Target, an Arc family DNA-binding protein from Delftia acidovorans: MASEDVQTNLRLPSELKERLVASAAANNRSLSAEVASRLEASFAGSTEAQDLKNEMLLTRLHLQVSRAEQALLEAKATERDLLDIFEMLNGARAPKDDVEEANQDHLQALQRVRLAEEHVARLRAELDRLEARIGTGAGA

Starting design, an 80-residue minibinder: MLSEEEKEELIREIEEAFEEFLEELEELLEGRSEEERERIRRKFKKFSAAFLKVFRKYPSAEGEEQFQYFKKFLLKVLKR

Predicted starting complex, target first:
Amino acid sequence: MASEDVQTNLRLPSELKERLVASAAANNRSLSAEVASRLEASFAGSTEAQDLKNEMLLTRLHLQVSRAEQALLEAKATERDLLDIFEMLNGARAPKDDVEEANQDHLQALQRVRLAEEHVARLRAELDRLEARIGTGAGA
Amino acid sequence: MLSEEEKEELIREIEEAFEEFLEELEELLEGRSEEERERIRRKFKKFSAAFLKVFRKYPSAEGEEQFQYFKKFLLKVLKR
Repeated sequence: MASEDVQTNLRLPSELKERLVASAAANNRSLSAEVASRLEASFAGSTEAQDLKNEMLLTRLHLQVSRAEQALLEAKATERDLLDIFEMLNGARAPKDDVEEANQDHLQALQRVRLAEEHVARLRAELDRLEARIGTGAGA
Repeated sequence: MLSEEEKEELIREIEEAFEEFLEELEELLEGRSEEERERIRRKFKKFSAAFLKVFRKYPSAEGEEQFQYFKKFLLKVLKR
């Protein structure tokens, strides 16, 4: 590899320079090596912080999707049960008002299913956008 | 027109029939997983509660026929 080190002149507060000199001595290396190491760690820490943030966002959104999908499954099961109860009461020739009440309960459950489907769709779209953004900016 | 005593007897008879049916279901569930047995108990409880809510309000001399319909219906639901 060709040499990549270049000379750069910096003005530092005297107290900071003294701390760097002492740290370099403690690490048995030159001042230049100490400064380069600390700058590399600073850049790596910034990248690591962004990676951790992205991982936390993905984890949180995956959990939200999972919970919403479970809620959808439960809403569908409730809607199916209420439809079956309506059919049971109708076939048993229950009074008209009670059959209609069961039908209305079923229709309300169906609306809850529709709302849960919309919620899952919104969360999945959000997850897709987040995954695309992270994949596009992985090198940033 | 049924007397209040006749209504109470019809309700008692149907409630006993539901208890007997639950015992029959528990025997049929022997050997099934605990998860599947609990699913079936939940269905029985939900559907029987819906039926009994109506029957207690409007006890009928046709209660046994309605109960036999309920049993057939629930068994069909459980097979799905």

All structures and outcomes here are computed by modelling the complex, and none has been measured in an experiment.

## Mutant 1: F73N

In the starting design, F73 on the binder's third helix lies against the target's D84, E87 and M88. Changing it to asparagine brings a large predicted loss, and the starting sequence remains the working design.

The mutant cannot be placed on the target with confidence, so its contacts are unknown. A small polar amide is probably a poor substitute for a broad ring covering a methionine and the carbon stems of the neighboring acids.

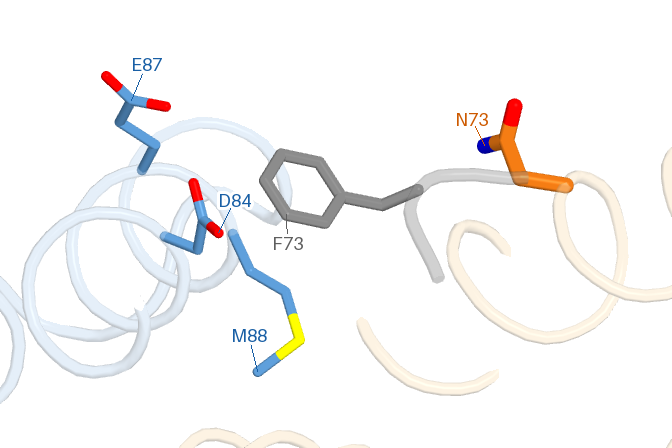
F73N laid onto the starting pose beside target D84, E87 and M88, with the old side chain gray, the new one orange and target residues blue. Each close-up shows one of several predicted models, with close polar atoms joined by dashes; the description keeps to bonds found in a majority of the models.

## Mutant 2: Y58H

Y58, in the loop after the binder's second helix, rests on target P95. With histidine here the binder is predicted to bind better, and Y58H enters the working design.

H58 keeps the proline contact and adds a hydrogen bond to target D98. The likely advantage is that its ring can still lie against proline while offering a donor to the nearby carboxylate.

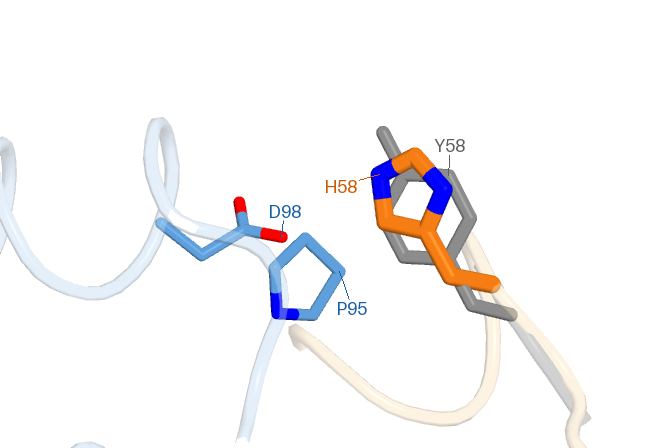
Y58H with target P95 and D98.

## Mutant 3: K46L/F47N/L78V

On the binder's second helix, K46 touches target D81 and I85 and forms a salt bridge with D81, while F47 contacts D84 and I85. L78, on the third helix, has no stable contact with the target. The combined change is predicted to be beneficial, and all three substitutions are carried forward.

L46 leans on D81, N47 only grazes D84, I85 and M88, and V78 stays off the target. Around them the interface rearranges. Binder R42 now pairs with D81, K43 gains a salt bridge to D84, and F51 reaches M88. Binder K53 loses its bridge to E101, and V77 eases away from D84. Removing the bulky F47 may let its neighbors settle more favorably, but no single change can be credited.

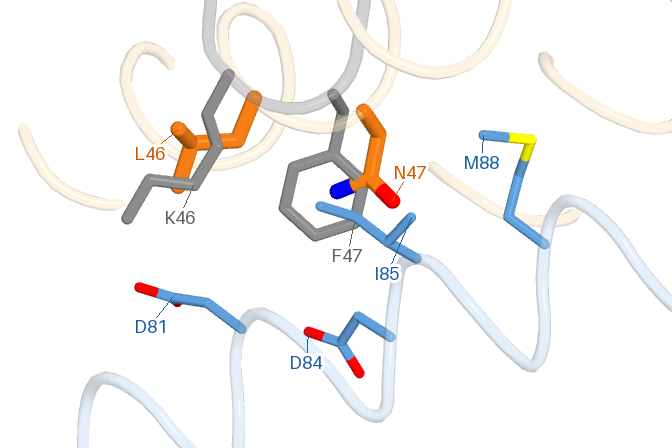
F47N and K46L with target D81, D84, I85 and M88.

## Mutant 4: Y69G

Y69, on the binder's third helix, covers target M88, G91 and A92. Removing its side chain is predicted to be neutral, so the working design keeps tyrosine.

G69 just brushes G91 and A92. Binder Q66 loses its contact and backbone hydrogen bond with A92, and K43 its bridge to D81. Meanwhile binder N47 moves against M88 and F51 against A92, which may make up for the missing ring.

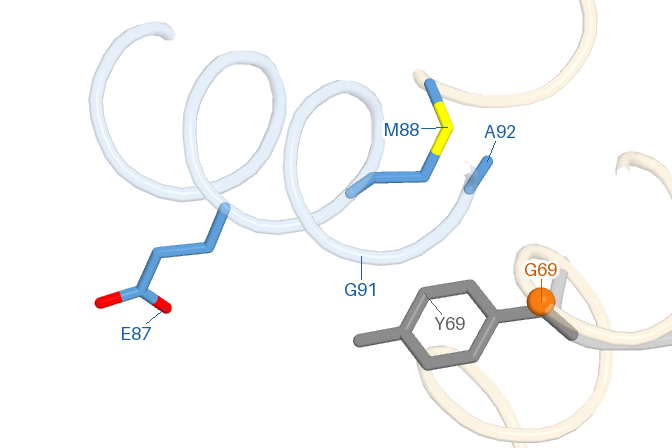
Y69G with target E87, M88, G91 and A92.

## Mutant 5: F51R/E62D/F73L

Binder F51, on the second helix, touches target M88, and F73 spans D84, E87 and M88. The loop residue E62 makes no lasting contact in the working design. The predicted effect is strongly negative, and none of the changes is kept.

No reliable arrangement of the complex emerges. Two aromatic partners of M88 disappear at once, one replaced by a charged group, which plausibly spoils the nonpolar surroundings of the methionine. This mutant alone cannot apportion the blame.

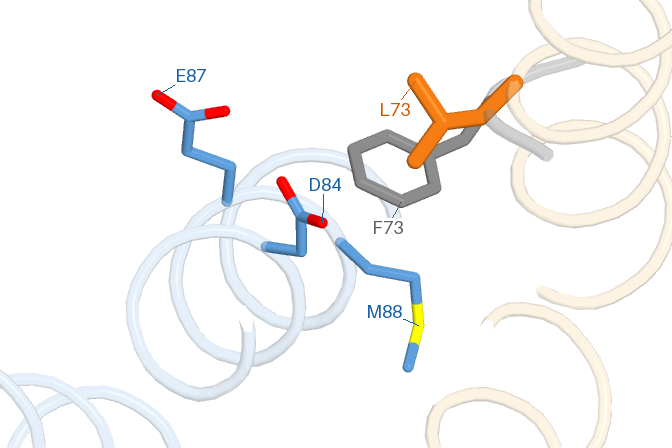
F73L laid onto the working design's pose, with target D84, E87 and M88.

## Mutant 6: Y69F

This change removes only the hydroxyl from binder Y69, whose side chain lies over target M88, G91 and A92. Predicted binding is about the same, and the working design stands.

F69 touches the same residues. The hydroxyl appears to add little, as expected if the whole side chain can be spared.

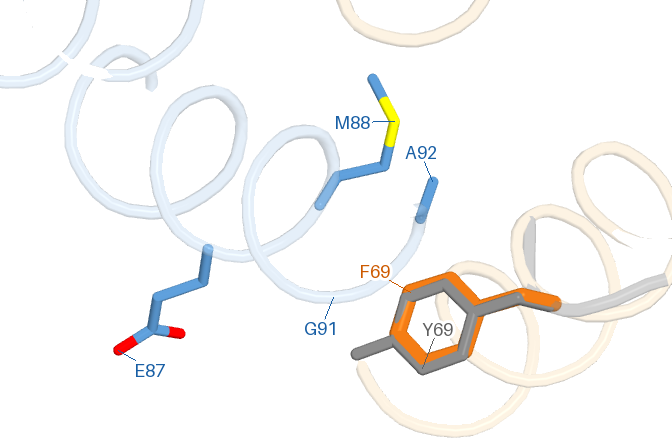
Y69F with target E87, M88, G91 and A92.

## Mutant 7: R32Y/E64D/Y69G

Binder R32, in a loop, and E64, on the third helix, do not engage the target, while Y69 covers M88, G91 and A92. The combination is predicted to be neutral and is not adopted.

Y32 and D64 remain clear of the target. The contacts shift just as with Y69G alone, with binder N47 and F51 filling in, so the two added changes seem to have little influence.

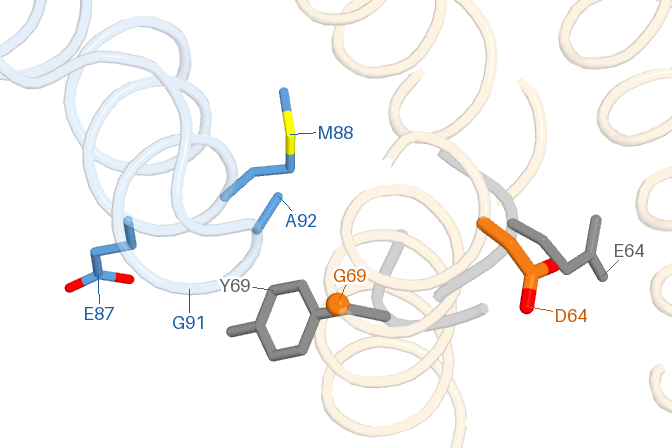
Y69G and E64D with target E87, M88, G91 and A92.

## Mutant 8: K43E/N47R/F73Y

On the binder's second helix, K43 forms salt bridges with target D81 and D84, and N47 lightly touches D84, I85 and M88. F73 sits on D84, E87 and M88. This mutant is predicted to bind far worse and is set aside.

E43 puts a negative charge near D81, although R47 takes over the bridges to both aspartates. Y73 hydrogen-bonds to the side chain and backbone of D84 and still touches M88, but no longer E87. Binder F51 loses M88, and Q66 no longer rests on A92. Charge repulsion and poorer coverage of M88 are both plausible causes, and the new polar contacts evidently do not compensate.

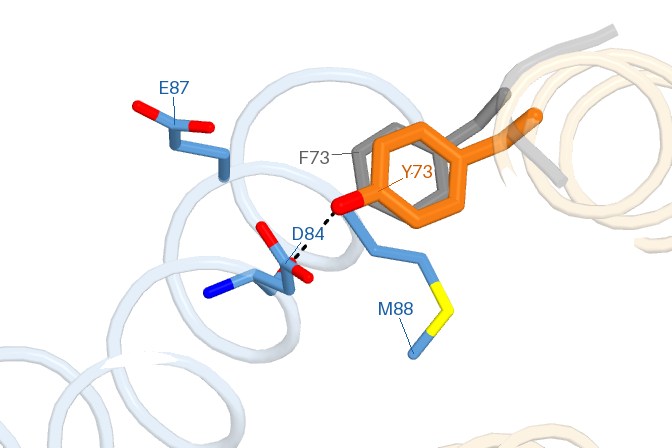
F73Y with target D84, E87 and M88.

## Mutant 9: I14V

I14 is on the binder's first helix, outside the interface. Shortening it to valine gives neither a predicted gain nor a loss, and the working design is unchanged. V14 makes no target contact either, and the binder presumably tolerates having one less carbon here.

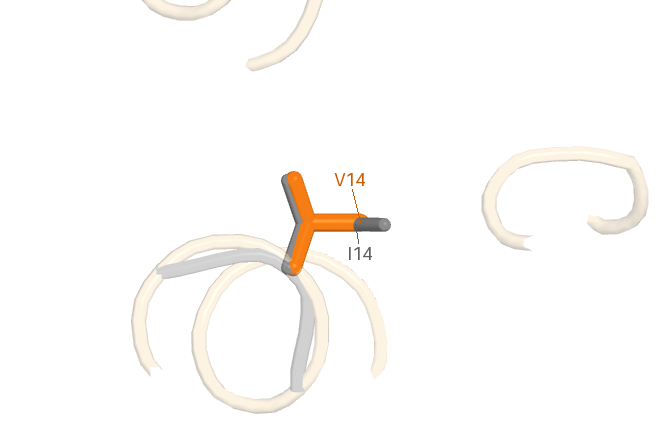
I14V, with no target residue near enough to draw.

## Mutant 10: S3T/E9R/E36K

Binder S3 is near the N-terminus, E9 on the first helix and E36 on the second, and none has a steady partner on the target. The predicted effect is negligible, so the changes are not retained.

The replacements also stay off the target. Although the site is acidic, added positive charge seems to offer nothing when it is out of reach of the acids.

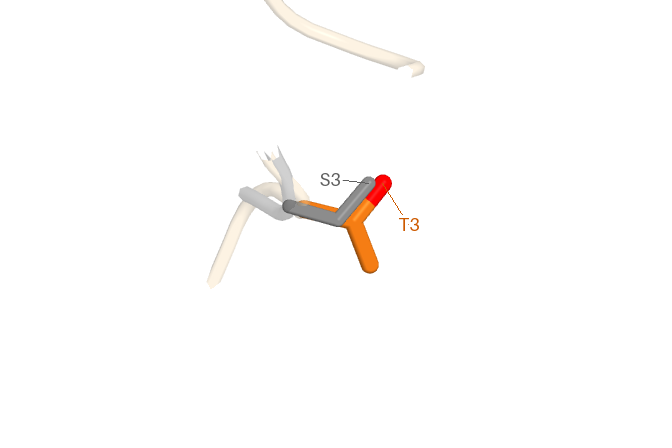
S3T, with no target residue in range.

## Mutant 11: V77L

V77, late in the binder's third helix, only skims target D84. Leucine is predicted to be neutral, and valine stays.

The longer L77 does reach D84, but the binder's R80 loses its salt bridge to that residue. The two effects may cancel, or both may be minor.

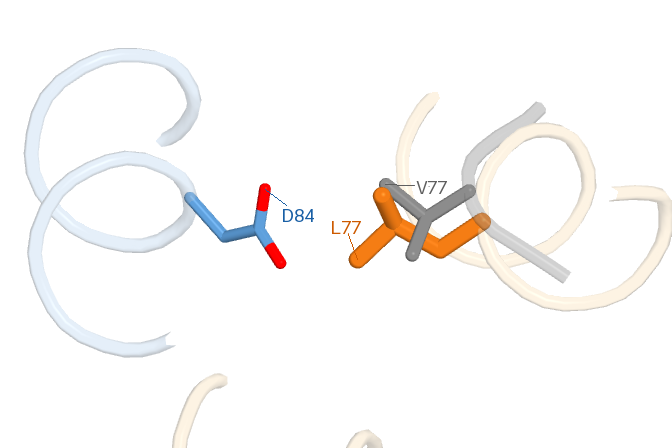
V77L with target D84.

## Mutant 12: Q66R/Y69N/F73Y

These changes run along the binder's third helix. Q66 touches target A92 and hydrogen-bonds to its backbone, Y69 covers M88, G91 and A92, and F73 contacts D84, E87 and M88. The result is a predicted loss, and the working design is kept.

R66 extends over the target's R93, A94 and P95 loop, bonding to the R93 backbone. N69 retains only A92, and Y73 hydrogen-bonds to D84 while touching E87 and M88. Binder L46 gains I85 and N47 gains M88, but H58 leaves P95, and the bridges from binder K43 to D81 and binder R80 to D84 break.

Since position 69 tolerates glycine, suspicion falls more on R66, which may displace H58, or on Y73, also present in mutant 8. Neither is tested separately.

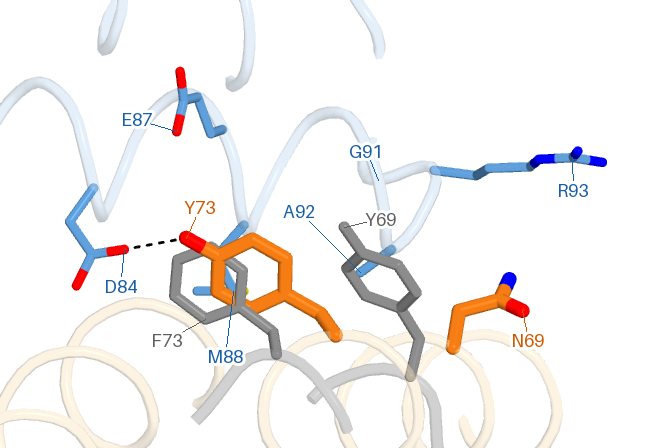
F73Y and Y69N with target D84, E87, M88, G91, A92 and R93.

## Mutant 13: E13G

E13, on the binder's first helix, makes no regular contact with the target. The glycine mutant is predicted to bind about equally well and is not carried forward. G13 is likewise outside the interface, and any cost to helix stability does not show in this outcome.

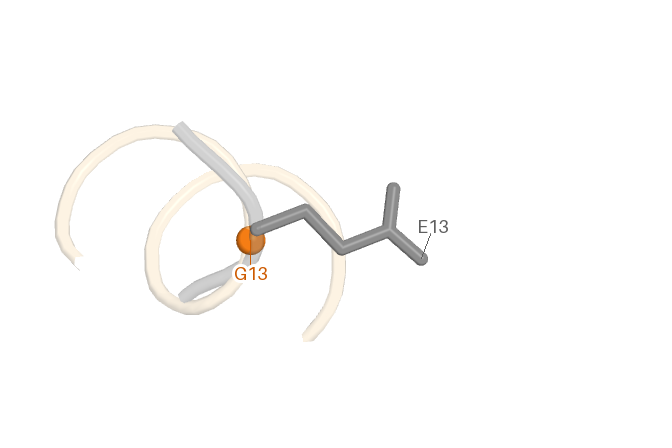
E13G, with no target residue close by.

## Mutant 14: F73L

Here binder F73, which lies across target D84, E87 and M88, becomes leucine with no accompanying change. The change is predicted to be deleterious, so phenylalanine remains.

L73 holds only M88. Binder Y69 also loses M88, and the bridges from binder K43 to D81 and binder R80 to D84 are gone. Leucine costs less than asparagine did in the starting design, suggesting that nonpolar character helps but that the ring's breadth matters too. The loss is also milder than in mutant 5, so F51R or E62D probably added to that one, more likely F51R given its position against M88.

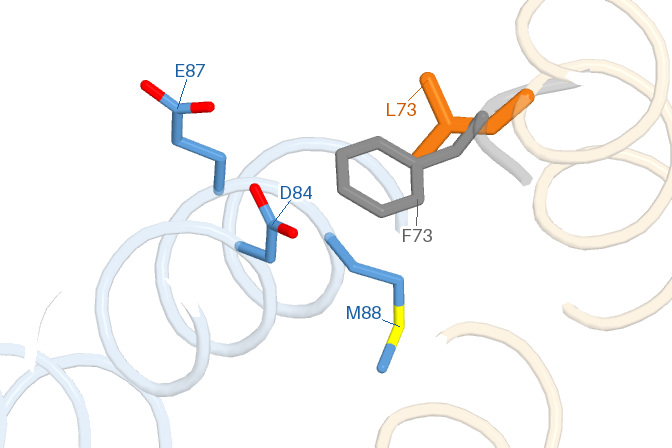
F73L with target D84, E87 and M88.

## Mutant 15: Y69A

Binder Y69, over target M88, G91 and A92, is trimmed to a methyl group. The predicted effect is neutral, leaving the working design as it is.

A69 touches only A92. Binder Q66 loses its hydrogen bond to A92, F73 its contact with E87, and R80 its bridge to D84. With glycine, alanine and phenylalanine all tolerated, position 69 appears to contribute little despite the surface it covers.

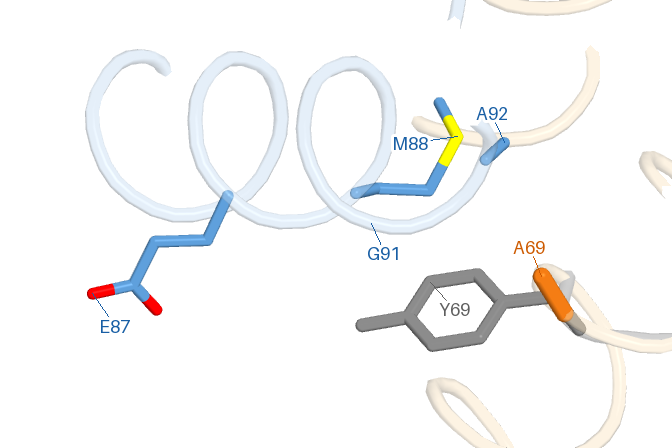
Y69A with target E87, M88, G91 and A92.

## Mutant 16: F70H

F70, on the binder's third helix, has target M88 as its only partner. Histidine produces a large predicted loss and is not kept.

H70 hardly reaches M88, and binder Q66 no longer lies against A92. A smaller, more polar ring is probably a poor match for the methionine, and it may also support the binder's own helices less well. Unlike its neighbor Y69, F70 matters greatly in the predictions despite its limited footprint.

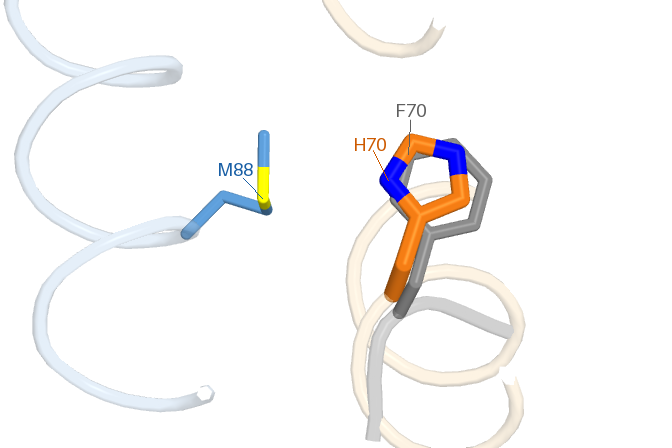
F70H with target M88.

## Mutant 17: K43T/K57R/F70W

Binder K43 pairs with target D81 and D84, K57 at the far end of the second helix pairs with D98, and F70 touches M88. Together the changes are predicted to be strongly deleterious, and the working design does not move.

T43 no longer engages the target, R57 preserves the D98 bridge, and W70 still touches M88. Binder Q66 again slips off A92. The lost lysine bridges could be responsible, or tryptophan could be too bulky for a position that suits phenylalanine. The combination cannot distinguish these.

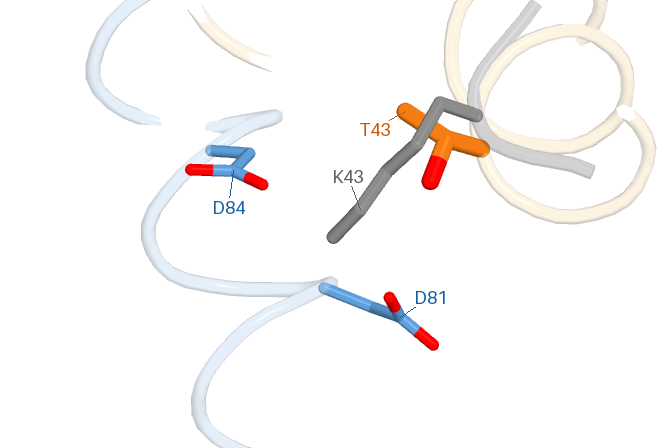
K43T with target D81 and D84.

## Mutant 18: E16R/L28I/K72E

Binder E16 and L28 belong to the first helix and K72 to the third, and none contacts the target consistently. Predicted binding is essentially unchanged, and the changes are left out. The new side chains also miss the target, which probably explains why even the charge reversals are tolerated.

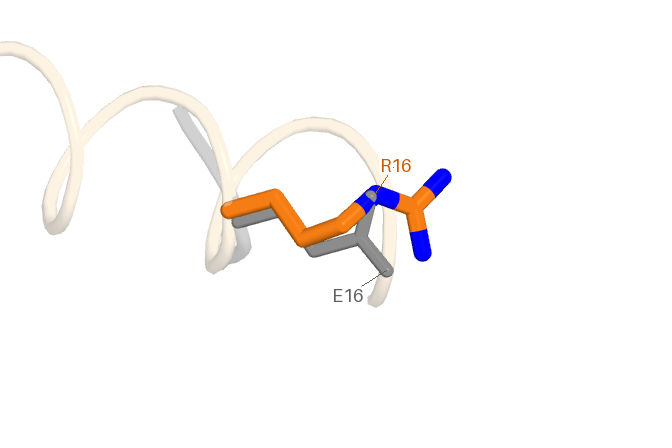
E16R, with no target residue near enough to show.

## The final design

The best design overall is mutant 3, which carries K46L/F47N/Y58H/L78V relative to the start. It is predicted to bind better than the starting design, and its interface is modelled with confidence.

Final sequence: MLSEEEKEELIREIEEAFEEFLEELEELLEGRSEEERERIRRKFKLNSAAFLKVFRKHPSAEGEEQFQYFKKFLLKVVKR

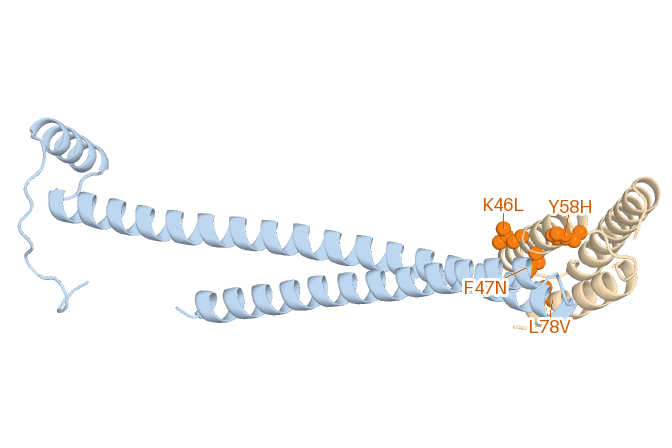
The final complex, with the target pale blue, the binder pale orange and the side chains that differ from the start as orange spheres.

The predictions favor a nonpolar center built around target M88. Binder F70 and F73 have the clearest support, and phenylalanine fares best at both among the residues tried. Avoid smaller or more polar side chains there. Tryptophan at 70, tyrosine at 73 and arginine at 51 appear only in combinations with predicted losses, so they are suspect rather than individually excluded. Binder F51 also meets M88, while A50 on target I85 and V54 on L89 and D98 extend the nonpolar face, though these last two are untested.

Around that center, the predictions favor positive side chains facing the target's acids: binder R42 and K43 at D81, K43 and R80 at D84, R80 at E87, and K57 at D98. Keep position 43 basic, since both mutants that remove its charge show large predicted losses, albeit alongside other changes. Some individual bridges can break with little predicted cost.

At binder position 58, histidine is favored over tyrosine against target P95, although its hydrogen bond to D98 does not persist in the final model. L46, N47 and V78 are supported only as a set. Position 69 accepts small or aromatic side chains, and the changes tried solely away from the interface bring no predicted gain.